Q: The target is a DHH family phosphoesterase from Streptococcus, possibly a single domain of it.

Target sequence: DVALAESYAIVSAQGKIDIVKAWAIFVEQADGSYRVRMRSKEKVINGIAKRHDGGGHPLASGANSASLEENQTIYQELIAVCQGNENF

Starting minibinder sequence: MSKEKIIEEIEEFLIELEKDLADFLKKNYKKDDDDKPVKVEAFIVLEDPKDEKSIRIQITAKANKKKGLSKLVKEMLKKVKKQIIEAMEQ

The predicted pose of the binder on its target:
Amino acid sequence: DVALAESYAIVSAQGKIDIVKAWAIFVEQADGSYRVRMRSKEKVINGIAKRHDGGGHPLASGANSASLEENQTIYQELIAVCQGNENF
Amino acid sequence: MSKEKIIEEIEEFLIELEKDLADFLKKNYKKDDDDKPVKVEAFIVLEDPKDEKSIRIQITAKANKKKGLSKLVKEMLKKVKKQIIEAMEQ
Repeated sequence: DVALAESYAIVSAQGKIDIVKAWAIFVEQADGSYRVRMRSKEKVINGIAKRHDGGGHPLASGANSASLEENQTIYQELIAVCQGNENF
Repeated sequence: MSKEKIIEEIEEFLIELEKDLADFLKKNYKKDDDDKPVKVEAFIVLEDPKDEKSIRIQITAKANKKKGLSKLVKEMLKKVKKQIIEAMEQ
């Protein structure tokens, strides 16, 4: 019955901290996969969700990820969409 | 933007994140998984099209069902806020 919470932030940007564009939340499942929730303030992100066994509304979508490596891929796709470099 | 305004924006976002994370954790905890730790990651993109950088925030937590997920999320986000403020105060 031990709860352990560890958290940290990697602050890698000095620009427009005051503008939150998007976020993703990954929750590990019993089988080691992840349920994914994705949110965006402006850019359409449900195409990313469709690429990752999911879908939903353009600014609020869900996905499934098989691994930490896929989580990282989803994160990079989210960055690319927010930067205007990709449309999914 | 002043440092104080940036902190206010981060605080408002963390309130939104707390609610979103707690709701999502409740939705995704299954009865049979009650005794297992849950790894939670959150990536937050703060982006201006003219800025090539973003803030990536990783939150790793183990949850115990007896403590309640929303309380654990609140405790985690307090630590994240402190870390962000410390990183901003050079």

A: Every structure and outcome here is a computed prediction, with no lab measurement behind it.

Q: Is the variant with Leu46→Val, in the binder's first strand, predicted to be the better binder?

A: No, it is predicted to be comparable, so the starting design remains the current lead. Leucine rests against the target's Ile17 and Val20, and valine against Ile19 and Val20. Trading one hydrophobic neighbour for another seems to cost little.

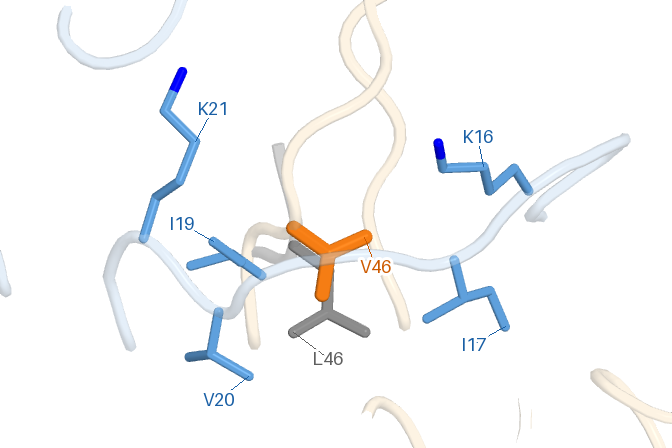
Leu46→Val, with the old side chain gray, the new one orange, and the target's Lys16, Ile17, Ile19, Val20 and Lys21 blue. Throughout, dashed lines are the polar contacts of just the one model drawn; only those that persist from model to model count as bonds in the text.

Q: Would Lys31→Asp, in a binder loop, improve binding?

A: Probably not; it looks unchanged and is not kept. Neither residue makes lasting contact with the target, which may be why reversing the charge matters so little.

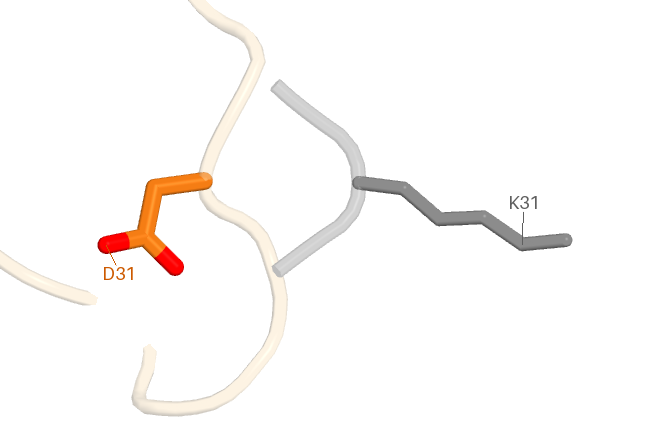
Lys31→Asp, with the old binder overlaid on the new pose and no target residue close enough to draw.

Q: Can Asn28→Pro in the first helix, with Asp33→Glu in the following loop, be regarded as beneficial?

A: No, the pair is predicted to be inconsequential, and the current lead stands. Proline gives up asparagine's contact with the target's Arg35, while position 33 stays off the interface. That contact appears dispensable.

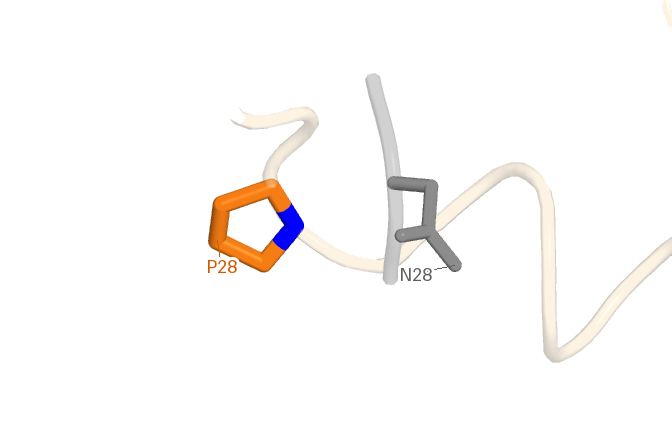
Asn28→Pro, with the old binder overlaid on the new pose and no target residue within drawing range.

Q: Is a variant with Asp20→Trp, Asp33→Met and Gln58→Tyr predicted to bind better?

A: No, it is predicted to be comparable and is set aside. In the first helix, Asp20 forms salt bridges with the target's Arg37 and Arg39 and a hydrogen bond to Trp23. Tryptophan instead lies against Trp23, Ile25 and Arg37, perhaps offsetting the lost polar bonds. The pose shifts, binder position 58 loses its backbone bond to the target's Tyr8, and Met33 remains away from the interface.

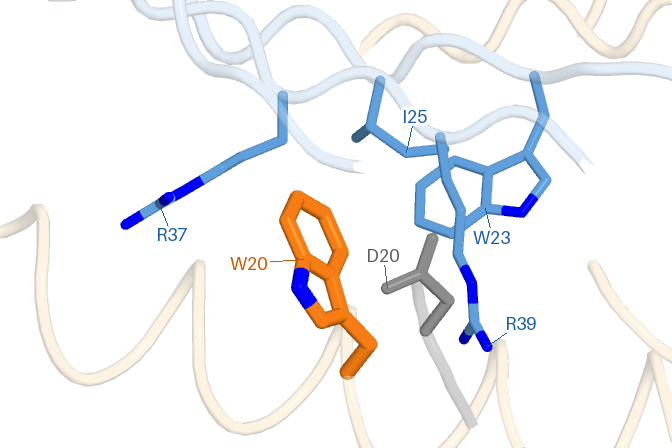
Asp20→Trp beside the target's Trp23, Ile25, Arg37 and Arg39.

Q: Would Phe13→Ser, in the first helix, make the binder better?

A: Probably, yes; the predicted gain is large, and this becomes the current lead. Phenylalanine touches the target's Val20 and Trp23, whereas serine touches only Val20. The binder's Ile6 and Glu9 now reach the target's Asp18 and Ile19, respectively. Removing the bulky ring may let the helix settle more comfortably against this loop.

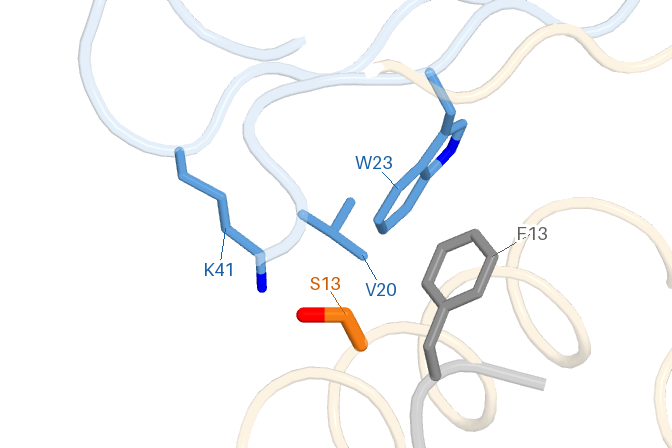
Phe13→Ser near the target's Val20, Trp23 and Lys41.

Q: Can Leu17→Ser in the first helix and Leu72→Phe in the second be considered beneficial?

A: No, they are predicted to be strongly detrimental and are dropped. In the current lead, Leu17 sits against the target's Trp23 and Ile25, and Leu72 against Ala5 and Ser7. The variant cannot be placed reliably on the target. Serine may strip away hydrophobic cover, or phenylalanine may crowd its neighbours.

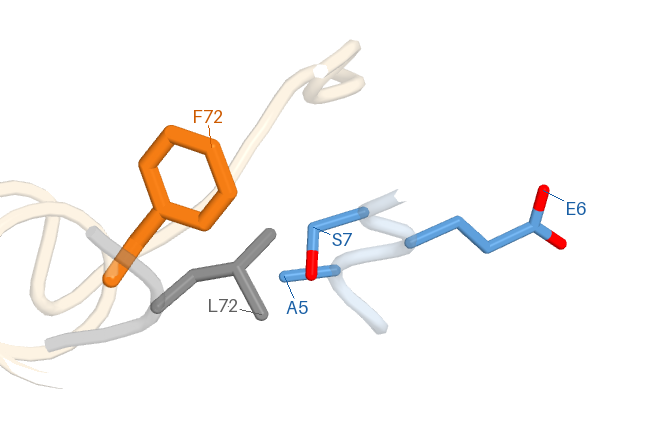
Leu72→Phe with the target's Ala5, Glu6 and Ser7.

Q: Is the variant carrying Ile6→Leu, Asn28→Lys and Leu46→Phe predicted to be better?

A: No, it is predicted to be far worse, so the current lead holds. Lys28 gains a hydrogen bond to the target's Gln29, but position 6 loses Asp18, and position 46 moves from Val20 to Ile19 and Lys21. The binder's Ser13 and Ile44 also leave Val20. Poorer packing around that target loop is a plausible cause, though no single substitution can be blamed.

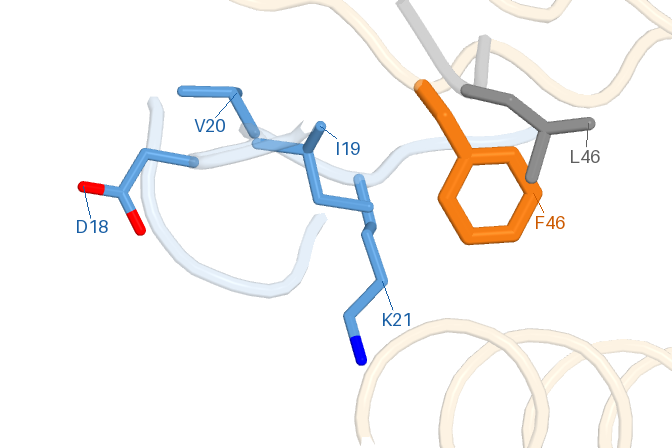
Leu46→Phe alongside the target's Asp18, Ile19, Val20 and Lys21.

Q: Would Glu41→Trp in the first strand, with Met88→Pro in the second helix, help?

A: Probably not; predicted binding is worse, and neither is kept. Tryptophan retains the backbone bond and packing with the target's Phe26 and adds Tyr34 and Leu68. Proline loses methionine's contact with the target's Ile17, and the pose shifts. The large ring could be displacing the binder, or proline could be disturbing the helix end.

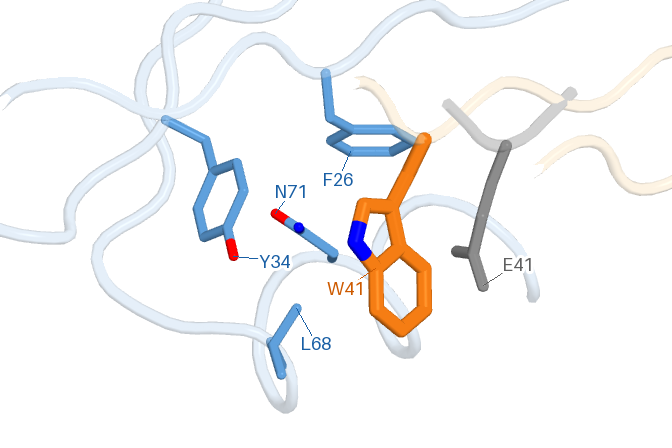
Glu41→Trp among the target's Phe26, Tyr34, Leu68 and Asn71.

Q: Can Glu9→Pro, Glu47→Met and Ala61→Val be regarded as beneficial together?

A: No, the set is predicted to be detrimental and is discarded. In the strands, Met47 gains the target's Ile79, Cys82 and Gln83, while position 61 loses only glancing contacts. Pro9 no longer touches the target's Ile19. Because proline lacks the backbone hydrogen a helix needs, distortion of the first helix is one possible explanation.

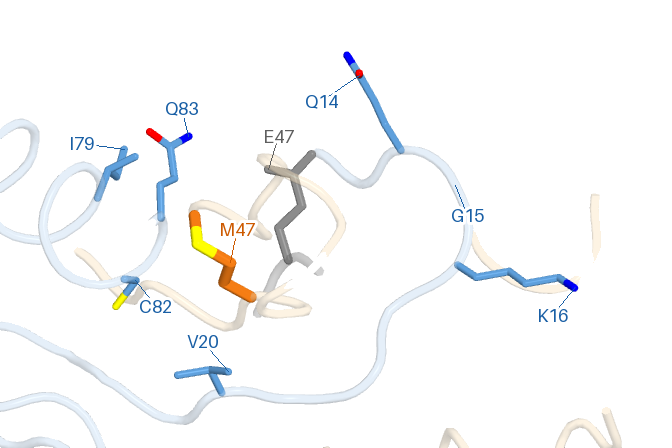
Glu47→Met with target residues including Ile79, Cys82 and Gln83.

Q: Is the variant with Ile10→Val and Leu25→Gly, both in the first helix, predicted to bind better?

A: No, it is predicted to be much worse, with no dependable binding arrangement, and the current lead stays. Ile10 had contacted the target's Asp18 and Val20, and Leu25 its Val27. Both substitutions remove hydrophobic bulk, and glycine also tends to loosen helices, so packing and fold may both suffer.

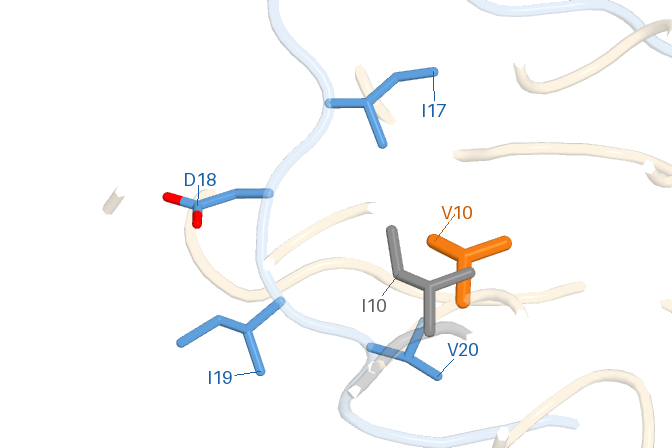
Ile10→Val next to the target's Ile17, Asp18, Ile19 and Val20.

Q: Would Leu21→Asn, Phe43→Leu and Asp48→Asn improve the binder?

A: Probably not; the prediction is far worse and gives no trustworthy pose, so all are dropped. In the current lead, helical Leu21 meets the target's Ile25. Phe43 pairs with Ala24 through the backbone and touches Phe26, Gln72 and Tyr75, while Asp48 only grazes a target loop. Putting polar asparagine against Ile25 is a reasonable suspect, but its effect is not isolated.

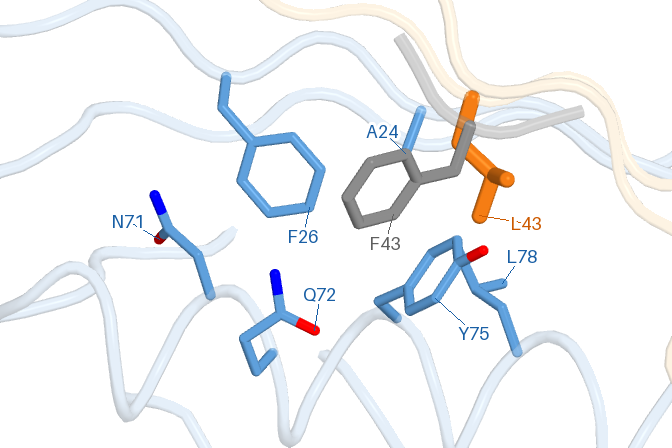
Phe43→Leu near target residues including Ala24, Phe26, Gln72 and Tyr75.

Q: Can Leu46→Val be regarded as beneficial now that the binder carries Ser13?

A: No, it is again predicted to be inconsequential and is not adopted. Valine keeps the target's Val20 and adds Ile17 and Ile19, while the binder's Met1 loses Ile19. Either aliphatic side chain seems to suit this hydrophobic loop.

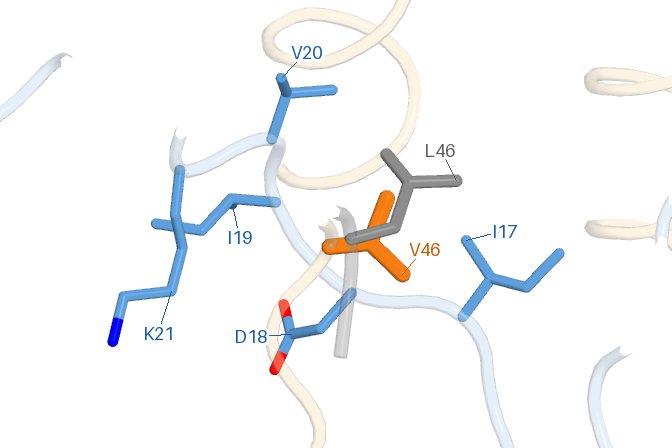
Leu46→Val against the target's loop from Ile17 to Lys21.

Q: Is the Glu9→Gln variant predicted to be the better binder?

A: No, it is predicted to be worse, and Glu9 stays. Both residues touch the target's Ile19, so the local contacts do not explain the drop. Elsewhere, the binder's Leu17 and Leu25 lose the target's Ile25 and Val27, which may reflect a small change in how the helix sits.

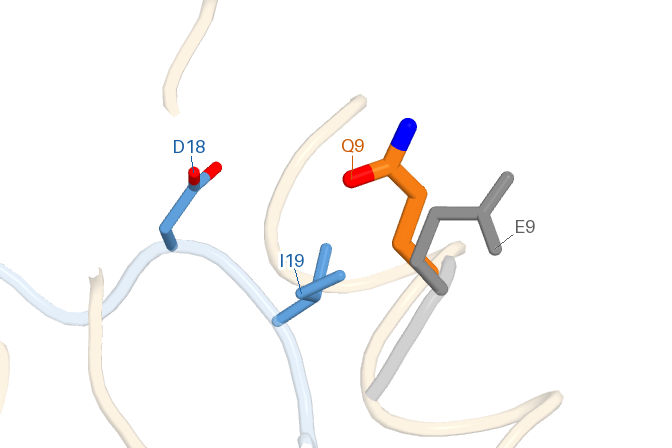
Glu9→Gln beside the target's Asp18 and Ile19.

Q: Would Glu16→Phe, Lys39→Asn and Asn64→Thr make the binder better?

A: Probably not; predicted binding falls, and the current lead is retained. In the first helix, Phe16 still touches the target's Trp23 but forfeits salt bridges with Arg39 and Lys41. Asn39 preserves strand pairing with the target's Glu28 and adds a hydrogen bond to Tyr34, while loop residue 64 loses Ala3. The missing charge pairs may outweigh the new bond.

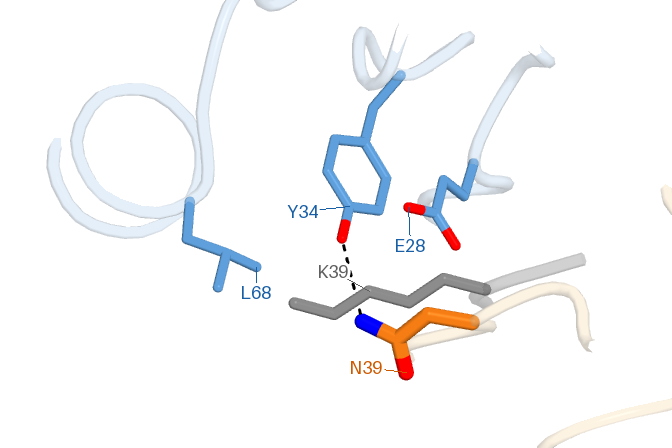
Lys39→Asn near the target's Glu28, Tyr34 and Leu68, with the old binder overlaid on the new pose.

Q: Can Asp20→Glu be regarded as beneficial for engaging the target?

A: No, it is predicted to be severely detrimental, so Asp20 stays. Glutamate forms salt bridges with the target's Arg37 and Arg39, but loses aspartate's hydrogen bond to Trp23 and contact with Ile25. The binder's Gln58 also loses a backbone bond to the target's Ile10. Reaching the arginines with a longer acid may strain the fit. Size alone is an unlikely cause, since tryptophan was tolerated in an earlier combination.

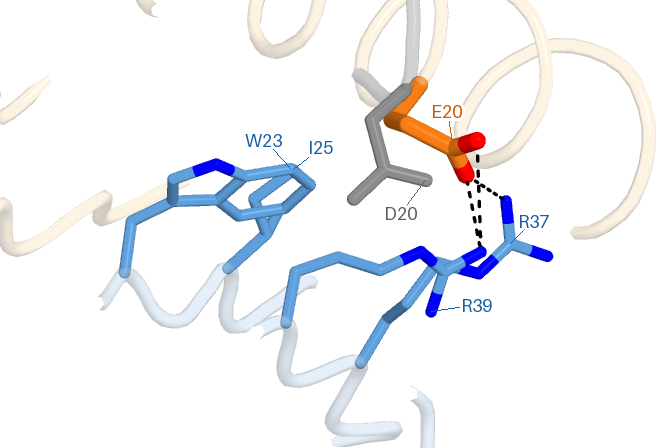
Asp20→Glu facing the target's Trp23, Ile25, Arg37 and Arg39.

Q: Is the variant with Leu17→Phe and Val38→Arg predicted to bind better?

A: Yes, it is predicted to be better and becomes the current lead. Phe17 meets the same target residues as leucine, Trp23 and Ile25, and its ring may cover them more fully. That would fit the poor showing of the Ser17 variant. Arg38, in the first strand, only brushes the target's Glu28 and Gln29, although its charge could help. The credit belongs to the pair.

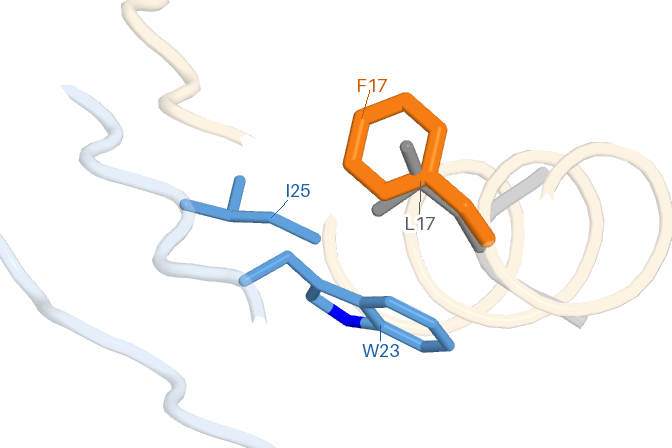
Leu17→Phe against the target's Trp23 and Ile25.

Q: Would Leu25→Ile with Leu46→Met be an improvement?

A: Probably not; predicted binding looks unchanged, and both leucines remain. Position 25 skims the target's Val27 either way, and Met46 keeps Val20 while losing Ile19. Both positions seem to accept a similar hydrophobic residue.

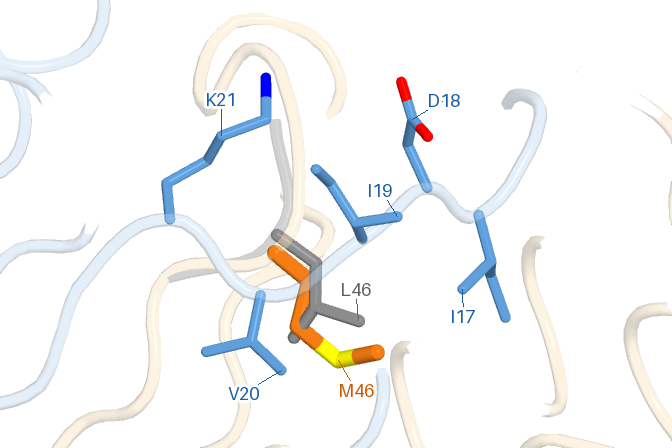
Leu46→Met beside the target's Ile17, Asp18, Ile19, Val20 and Lys21.

Q: Can Lys39→Arg, Glu41→Met and Phe43→Val, all in the first strand, be regarded as beneficial?

A: Yes, together they are predicted to be beneficial and give the new current lead. Backbone pairing with the target's Glu28, Phe26 and Ala24 survives. Arg39 adds contact with Leu68 and a hydrogen bond to Tyr34. Met41 trades a hydrogen bond to Asn71 for packing on Tyr75, while Val43 keeps Tyr75 and releases Phe26. The smaller valine may leave room for flexible methionine between those aromatic rings, though the individual contributions are unresolved.

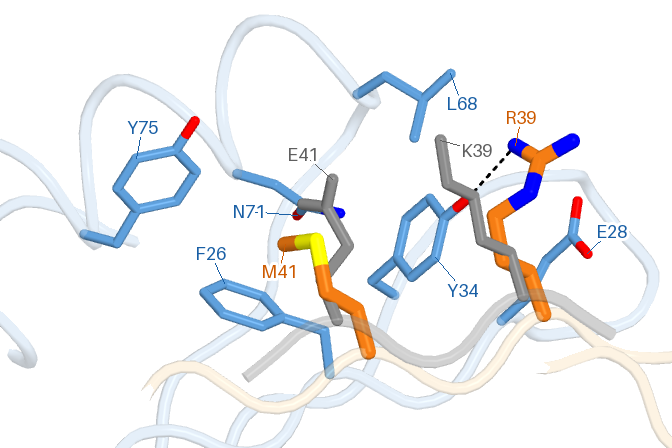
Lys39→Arg and Glu41→Met with the target's Phe26, Glu28, Tyr34, Leu68, Asn71 and Tyr75.

Q: Which design is best overall?

A: That last one, which carries Phe13→Ser, Leu17→Phe, Val38→Arg, Lys39→Arg, Glu41→Met and Phe43→Val. It has a confidently modelled interface and is predicted to bind far better than the start.

Final sequence: MSKEKIIEEIEESLIEFEKDLADFLKKNYKKDDDDKPRRVMAVIVLEDPKDEKSIRIQITAKANKKKGLSKLVKEMLKKVKKQIIEAMEQ

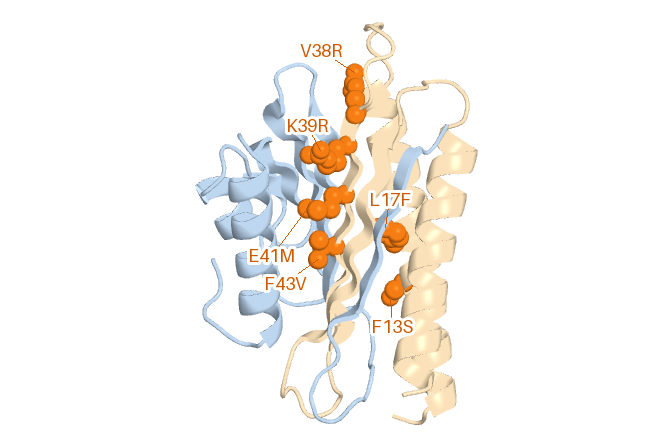
The final complex, with the target pale blue, the binder pale orange and side chains that differ from the start as orange spheres.

Q: What does this target want from a binder?

A: The predictions favor a strand and a helix working together. Binder positions 39, 41, 43, 45 and 47 pair through the backbone with the target between Glu28 and Ile19. Arg39, Met41 and Val43 do well as a set, with the hydrophobic pair against Tyr75. Position 46 accepts leucine, valine or methionine beside the target's Val20.

On the binder's first helix, they favor a small serine at 13, the clearest single gain. Hydrophobic Phe17, Leu21 and Phe24 cover the target's Ile25 and its neighbours, while acidic Glu16 and Asp20 face its Lys41, Arg37 and Arg39. Binder loop positions 31 and 33 appear to matter little.

The predictions argue against glutamate at binder position 20, glutamine at 9 and the original phenylalanine at 13. Less certainly, because these come in combinations, they disfavor polar residues at 17 and 21, proline at 9, glycine at 25, and large rings at 41 and 46. Extra contacts alone do not ensure better predicted binding; a side chain appears to help only when the helix and strand both stay well seated.